# Mutating a nanobody against a bacterial DUF433 protein

Target, a bacterial DUF433 domain-containing protein: MTTTIDIGTLIVKTPDTCGGRPRIANRRLSVQQIAVLYTREKLSPEEIKEEYDGLTLAEVHAALAYYYANTEQIETYLAQEKAEYDRAVAEYRKNQQL

Starting nanobody (VHH): EVQLVESGGGLVKPGGSLRLSCAASGFSIDFLTLAWFRQAPGKEREFVSAIGIFGRAQYADSVKGRFTISRDNAKNSLYLQMNSLRAEDTAVYYCAAGWGSSDDVEEEEFHVWGQGTLVTVSS

Folding the sequences together gives this model.
Amino acid sequence: MTTTIDIGTLIVKTPDTCGGRPRIANRRLSVQQIAVLYTREKLSPEEIKEEYDGLTLAEVHAALAYYYANTEQIETYLAQEKAEYDRAVAEYRKNQQL
Amino acid sequence: EVQLVESGGGLVKPGGSLRLSCAASGFSIDFLTLAWFRQAPGKEREFVSAIGIFGRAQYADSVKGRFTISRDNAKNSLYLQMNSLRAEDTAVYYCAAGWGSSDDVEEEEFHVWGQGTLVTVSS
């Protein structure tokens, strides 16, 4: 027997996992992590799938669809990570001047 | 204090091995691309290897099959295992961190740098 999968169930938010950020159901793999792999690291969906045992193409594409449907939200999370890097760069540059 | 600190350099005979380490302090490497560059005396600094945030690695052609890059986010550290060393590998090796993709290995994409560790491969 086959079961029709509701693709909306593939992405979840729960308070105790990934800081409540959107993630693949039953995994600690967040939508923002998959978005970085696809948009910044330039991995294809197939290459992303290969990085994680048991990850399906359906799950990868659901995360990417969630990202594109909620880009401002996910980019806000990524901007927090970028801001920490920018702070680190600024501090590093000050140290180099001493 | 924000810094990257390399260690593990030294003198080794051709065919030998060394393992370089790079410890980050004052910031997290979790979402950063990490790389090794090297500079031989009198030459421009050149790309050696890079590793993306989830472990996908790139290598310069001259080191493929001999060097292995790895990262350990729990230890906030980057490593380079160097095997089958040759005289041409003699250089100061630099650890670097940047925001970009591991596929974009231009020096300008990396904004935090270590001070370097000397590797000398000589008889």

The site is mostly helical. The nanobody's CDR2 sits against target Val36, Leu37, Leu43 and Glu47, while CDR1 and CDR3 reach from around target Arg40 to a face carrying Glu81, Tyr85, Ala88 and Val89. Framework residues extend the contact to target Tyr92.

All structures and outcomes here are computed rather than measured, so every verdict on binding is a prediction. Numbering runs sequentially along each chain, not by an antibody scheme. Every mutation is made in the binder, on the best design so far, called the template.

## Design 1: p.Phe27Thr

If p.Phe27Thr is tested, it should come out far behind the starting template. In CDR1, Phe27 rests against target Ala88, whereas the threonine cannot be placed reliably. A small polar side chain is probably a poor substitute for the ring on this nonpolar spot, and Phe27 stays.

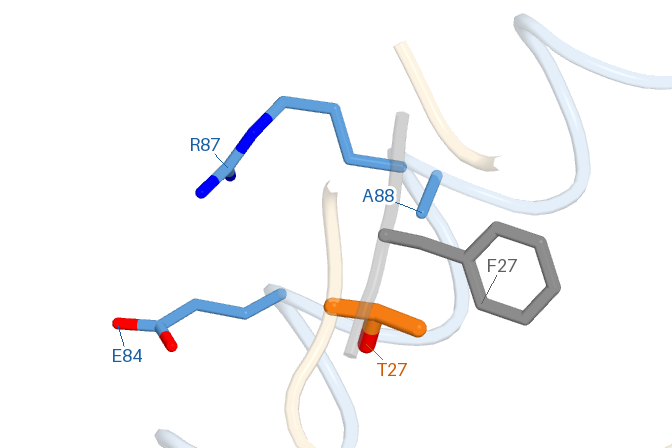
p.Phe27Thr near target Glu84, Arg87 and Ala88, with the old side chain gray, the new one orange and target residues blue. The close-ups each come from a single predicted structure, whose polar contacts are dashed; the description keeps to bonds found in a majority of the models.

## Design 2: p.Thr33Ile

The p.Thr33Ile variant's affinity is estimated to be close to the template's. Either side chain at this CDR1 position only grazes target Glu41, so extra hydrophobic bulk seems to have little to act on. A backbone hydrogen bond to target Arg40 passes from binder Trp99 to Gly100. The template is unchanged.

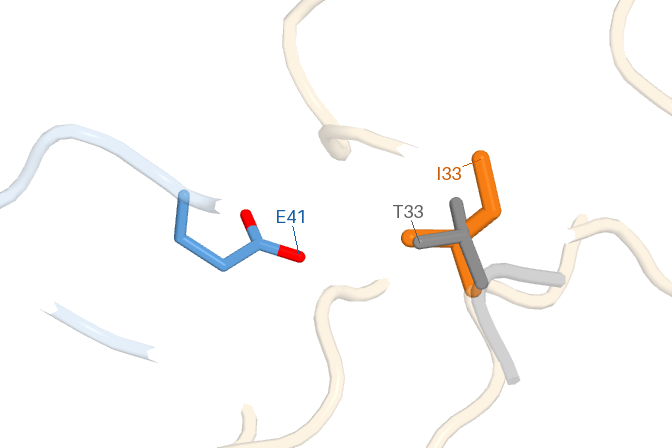
p.Thr33Ile beside target Glu41.

## Design 3: p.Ser102Lys

With p.Ser102Lys, predicted binding is on par with the template. Ser102 in CDR3 hydrogen-bonds to target Glu41 through both backbone and side chain; lysine, despite its complementary charge, finds no lasting partner. Those bonds appear dispensable or compensated elsewhere, but the serine is retained.

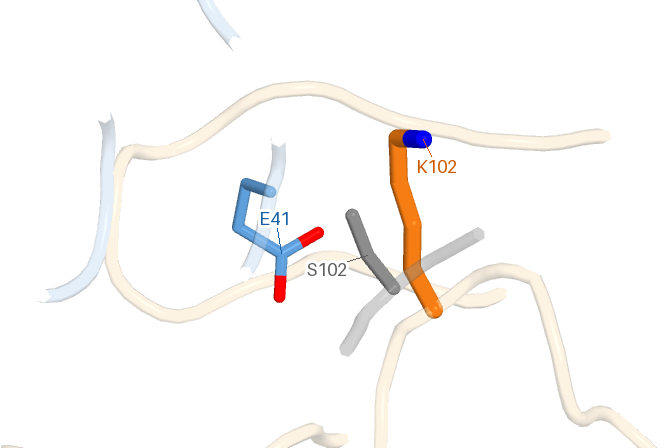
p.Ser102Lys beside target Glu41.

## Design 4: p.Gly55Lys

The p.Gly55Lys mutation should put the design ahead of the template. Glycine at this CDR2 position makes no stable contact, while lysine lies along target Glu51 and hydrogen-bonds to its backbone. The neighbouring binder Phe54 shifts from target Leu37 to Tyr52. A long, positive side chain plausibly suits this acidic stretch, and the design becomes the template.

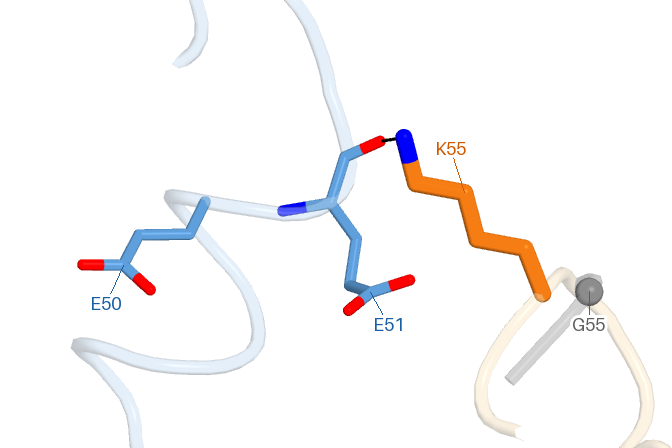
p.Gly55Lys with target Glu50 and Glu51.

## Design 5: p.Ser101Tyr

Affinity with p.Ser101Tyr is estimated to be lower than the template's. Ser101 in CDR3 touches target Arg40 and hydrogen-bonds to its backbone. Tyrosine contacts target Val36 and Arg40 without that bond, and binder Phe31, Trp99 and Ser102 lose hydrogen bonds too. In this setting the added packing apparently fails to repay the polar losses, so serine stays.

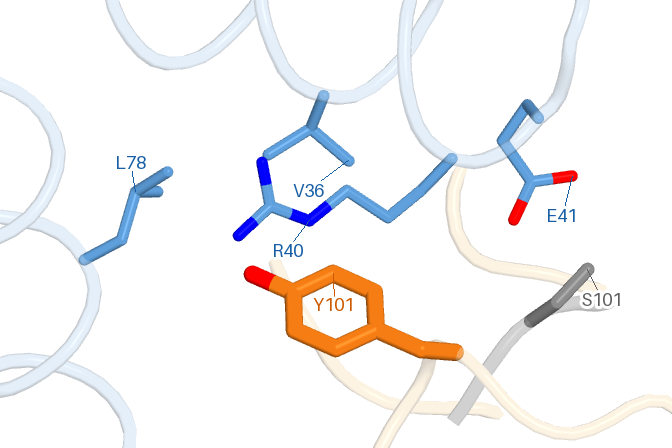
p.Ser101Tyr among target Val36, Arg40, Glu41 and Leu78.

## Design 6: p.Ser102Asp

For p.Ser102Asp, the prediction is a looser binder than the template. The serine's hydrogen bonds to target Glu41 give way to a close approach of negative charges, and binder Arg56 loses its salt bridge to target Glu47. Since lysine gives up the same hydrogen bonds harmlessly, repulsion is the likelier cause. The mutation is dropped.

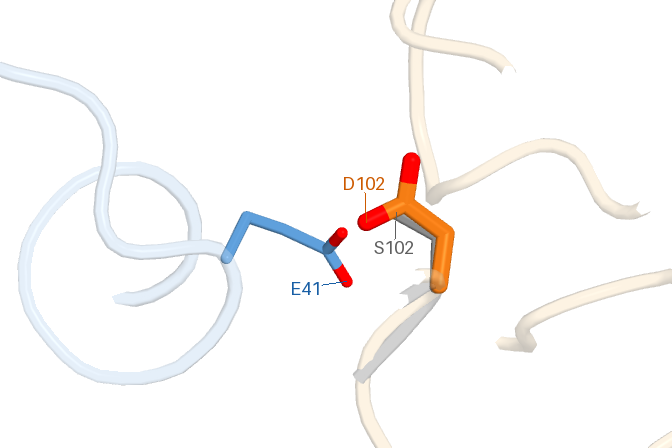
p.Ser102Asp beside target Glu41.

## Design 7: p.Phe54Ile

If tested, p.Phe54Ile should fall behind the template. The CDR2 phenylalanine lies against target Glu51 and Tyr52; isoleucine keeps the former but exchanges the latter for Leu37. Binder Lys55 also loses its hold on target Glu51, suggesting that the branched side chain unsettles its neighbour. Phe54 is kept.

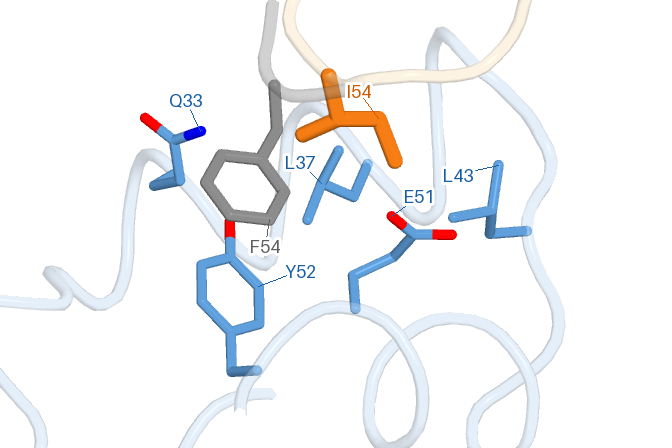
p.Phe54Ile with target Leu37, Glu51 and Tyr52.

## Design 8: p.Lys55Gly + p.Ser102Asp + p.His111Glu

The estimated affinity of p.Lys55Gly + p.Ser102Asp + p.His111Glu is below the template's. In CDR3, Glu111 keeps histidine's contacts with target Tyr85 and Val89 and adds a salt bridge to Arg93. However, binder Gly55 lets go of target Glu51, and Asp102 again faces target Glu41. Both of those residues are unfavorable in single comparisons, so the glutamate's own effect cannot be read. None is carried forward.

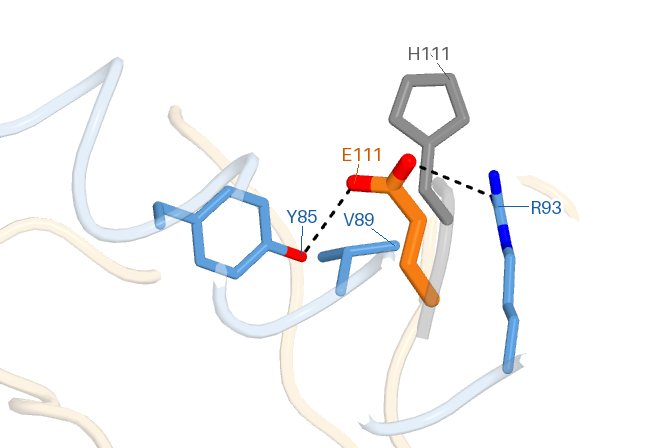
p.His111Glu with target Tyr85, Val89 and Arg93.

## Design 9: p.Ile53Arg

With p.Ile53Arg, modelled binding is about level with the template. Ile53 in CDR2 nestles against target Gln33, Val36 and Leu37. Arginine keeps the Val36 contact, bonds through its backbone to Gln33 and forms a salt bridge with target Glu41. Meanwhile binder Phe31 loses target Leu78 and Phe54 loses target Tyr52, so gains and losses may cancel. Isoleucine stays.

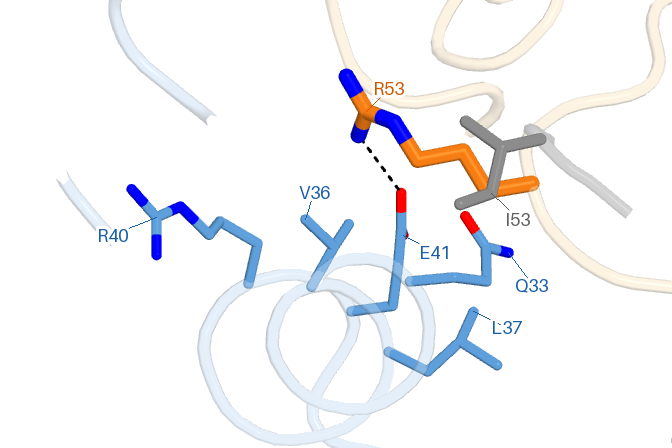
p.Ile53Arg among target Gln33, Val36, Leu37 and Glu41.

## Design 10: p.Gly52Asn

The p.Gly52Asn design should finish far behind the template. Gly52 in CDR2 just brushes target Glu41, and asparagine makes no persistent contact. Further away, binder Phe31 loses target Val36 and its backbone bond to Arg40. The loop may need glycine's small size or backbone freedom, though the local contacts do not explain so large a drop. Glycine is retained.

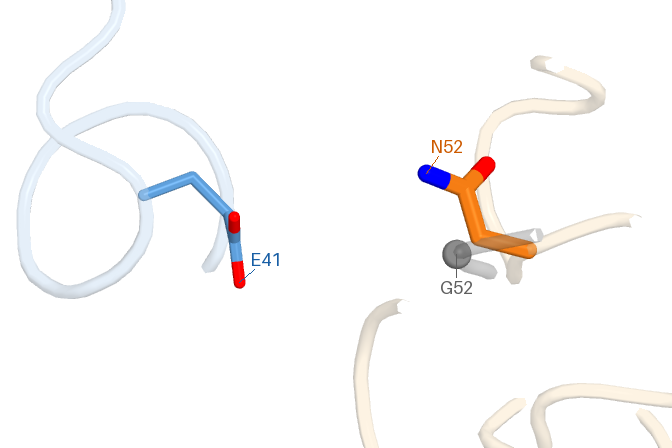
p.Gly52Asn beside target Glu41.

## Design 11: p.Arg56Pro

The p.Arg56Pro variant is estimated to have lower affinity than the template. Arg56 in CDR2 leans on target Leu43 and pairs with Glu47, while proline merely skims target Glu41. Binder Lys55 also loses its hydrogen bond to target Glu51. Lost reach and charge probably account for the cost, and arginine stays.

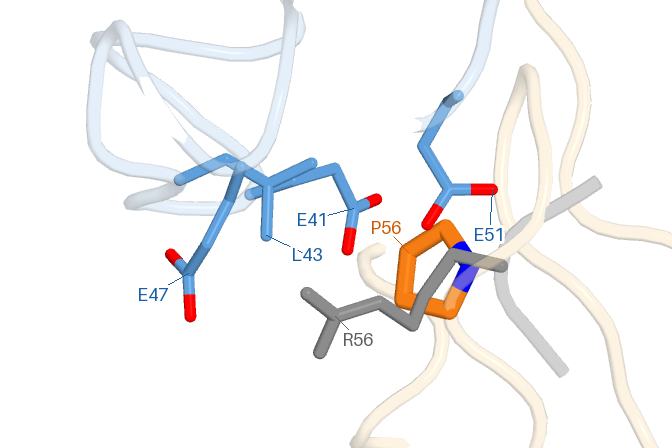
p.Arg56Pro with target Glu41, Leu43, Glu47 and Glu51.

## Design 12: p.His111Lys

For p.His111Lys, the prediction is a tighter binder than the template. Lysine preserves the packing against target Tyr85 and Val89, but gives up the hydrogen bond to Tyr85 and brings positive charge near target Arg93. Binder Arg56 also loses its salt bridge to target Glu47. These contacts do not explain the gain, but this is the new template.

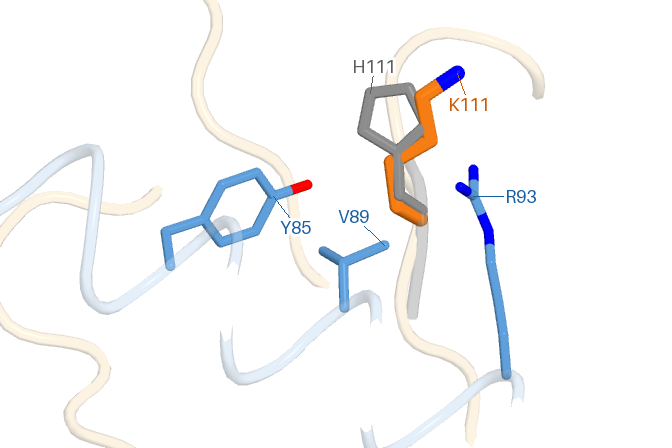
p.His111Lys with target Tyr85, Val89 and Arg93.

## Design 13: p.Phe54Pro + p.Ser101Tyr + p.Lys111Glu

If p.Phe54Pro + p.Ser101Tyr + p.Lys111Glu is tested, it should come out ahead of the template. Pro54 keeps the contacts with target Glu51 and Tyr52. Tyr101 leaves serine's partner, target Arg40, to hydrogen-bond with Gln33 and lie across Val36, Leu37 and Glu41. Glu111 restores the hydrogen bond to target Tyr85 and removes the like charge near Arg93.

The tyrosine sits differently than in design 5, so its value may depend on its surroundings, but no single mutation can take the credit. All three enter the template.

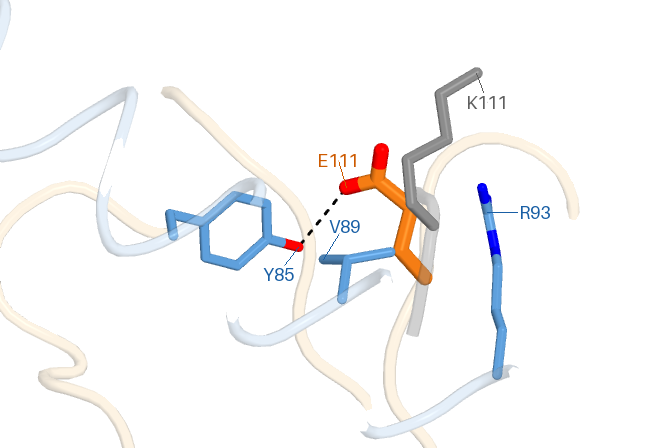
p.Lys111Glu with target Tyr85, Val89 and Arg93.

## Design 14: p.Tyr101Asn

Affinity with p.Tyr101Asn is estimated to be far lower than the template's. Asparagine still touches target Glu41 but loses Gln33, Val36 and Leu37, and binder Ile53 parts from target Leu37, Glu41 and Leu43. In this background the ring seems both to cover the patch and to support CDR2. Tyrosine stays.

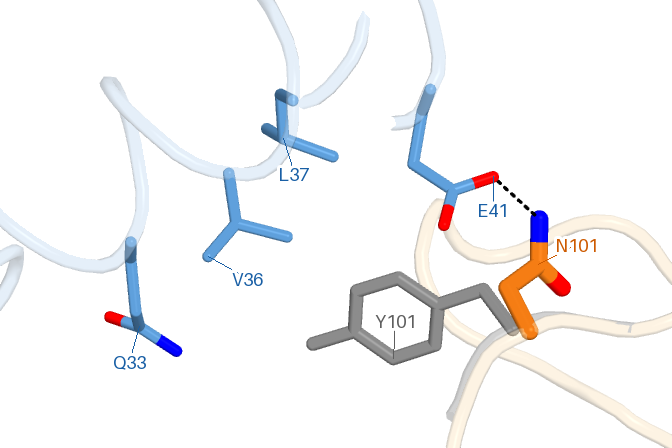
p.Tyr101Asn among target Gln33, Val36, Leu37 and Glu41.

## Design 15: p.Asp30Glu + p.Phe31Ile + p.Arg56Trp

With p.Asp30Glu + p.Phe31Ile + p.Arg56Trp, expected binding is much looser than the template's. In CDR1, Glu30 fails to keep aspartate's salt bridge to target Arg28. Phe31 spans target Gln32, Gln33, Val36, Leu78 and Glu81, whereas isoleucine reaches only Glu81. In CDR2, Trp56 forfeits the salt bridges to target Glu47 and Glu51. Any of these losses could contribute, and the template stands.

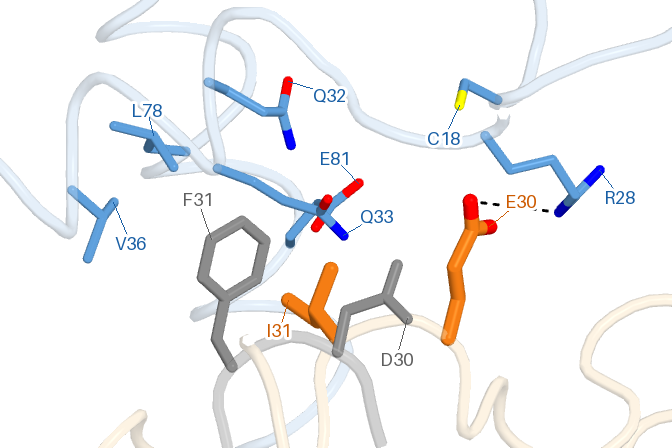
p.Asp30Glu + p.Phe31Ile with target Arg28, Gln32, Gln33, Val36, Leu78 and Glu81.

## Design 16: p.Lys55Gly + p.Tyr101Asn + p.Glu111His

The p.Lys55Gly + p.Tyr101Asn + p.Glu111His design should trail the template by a wide margin. Gly55 loses lysine's hydrogen bonds to target Glu50 and Glu51 and its salt bridge to Asp53. Asn101 trades the ring's contacts for a bond to the backbone of target Arg40, while His111 keeps glutamate's partners. Earlier single mutations point toward positions 55 and 101, though their shares cannot be separated here. None is adopted.

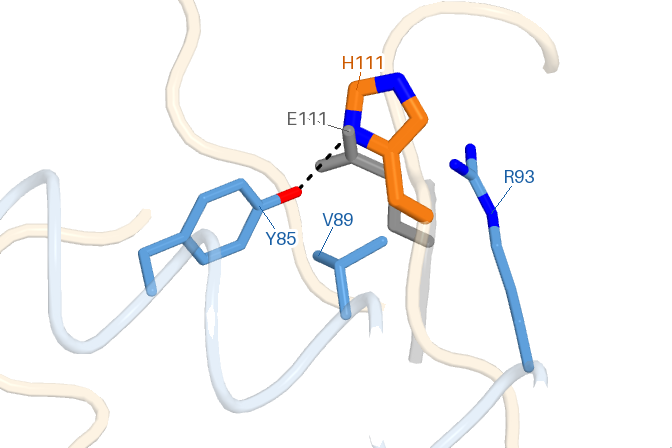
p.Glu111His with target Tyr85, Val89 and Arg93.

## Final design: p.Phe54Pro + p.Gly55Lys + p.Ser101Tyr + p.His111Glu

Design 13 is the best overall, with a confidently modelled interface and predicted binding far better than the starting nanobody's.

Its sequence: EVQLVESGGGLVKPGGSLRLSCAASGFSIDFLTLAWFRQAPGKEREFVSAIGIPKRAQYADSVKGRFTISRDNAKNSLYLQMNSLRAEDTAVYYCAAGWGYSDDVEEEEFEVWGQGTLVTVSS

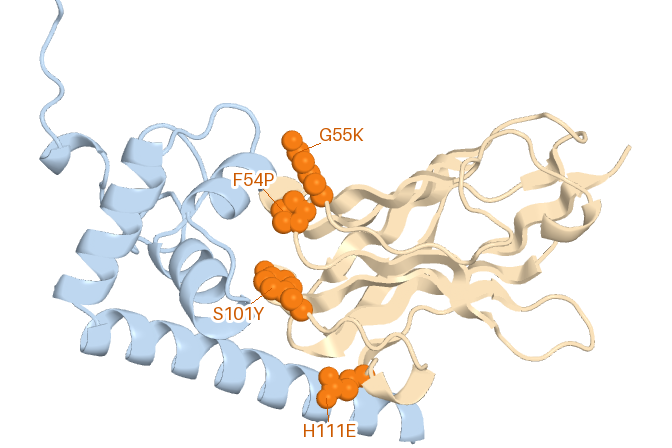
The final complex, with the target pale blue, the binder pale orange and side chains that differ from the start as orange spheres.

## What this target wants from a binder

The predictions favor long, positive side chains at binder positions 55 and 56, facing the acidic stretch from target Glu47 to Asp53. They also favor aromatic cover: Phe27 over target Ala88 and, alongside Pro54 and Glu111, Tyr101 over target Val36 and Leu37. Binder Asp30, Phe31 and Trp99 also carry the modelled interface, though none is tested alone. Position 111 contacts target Tyr85 and Val89 as histidine, lysine or glutamate, with no simple charge rule, and positions 33 and 53 tolerate the substitutions tried.

The predictions disfavor aspartate at binder position 102 near target Glu41, asparagine in place of Gly52, isoleucine at 54, proline at 56, and small polar replacements for Phe27 or for Tyr101 once its ring is seated.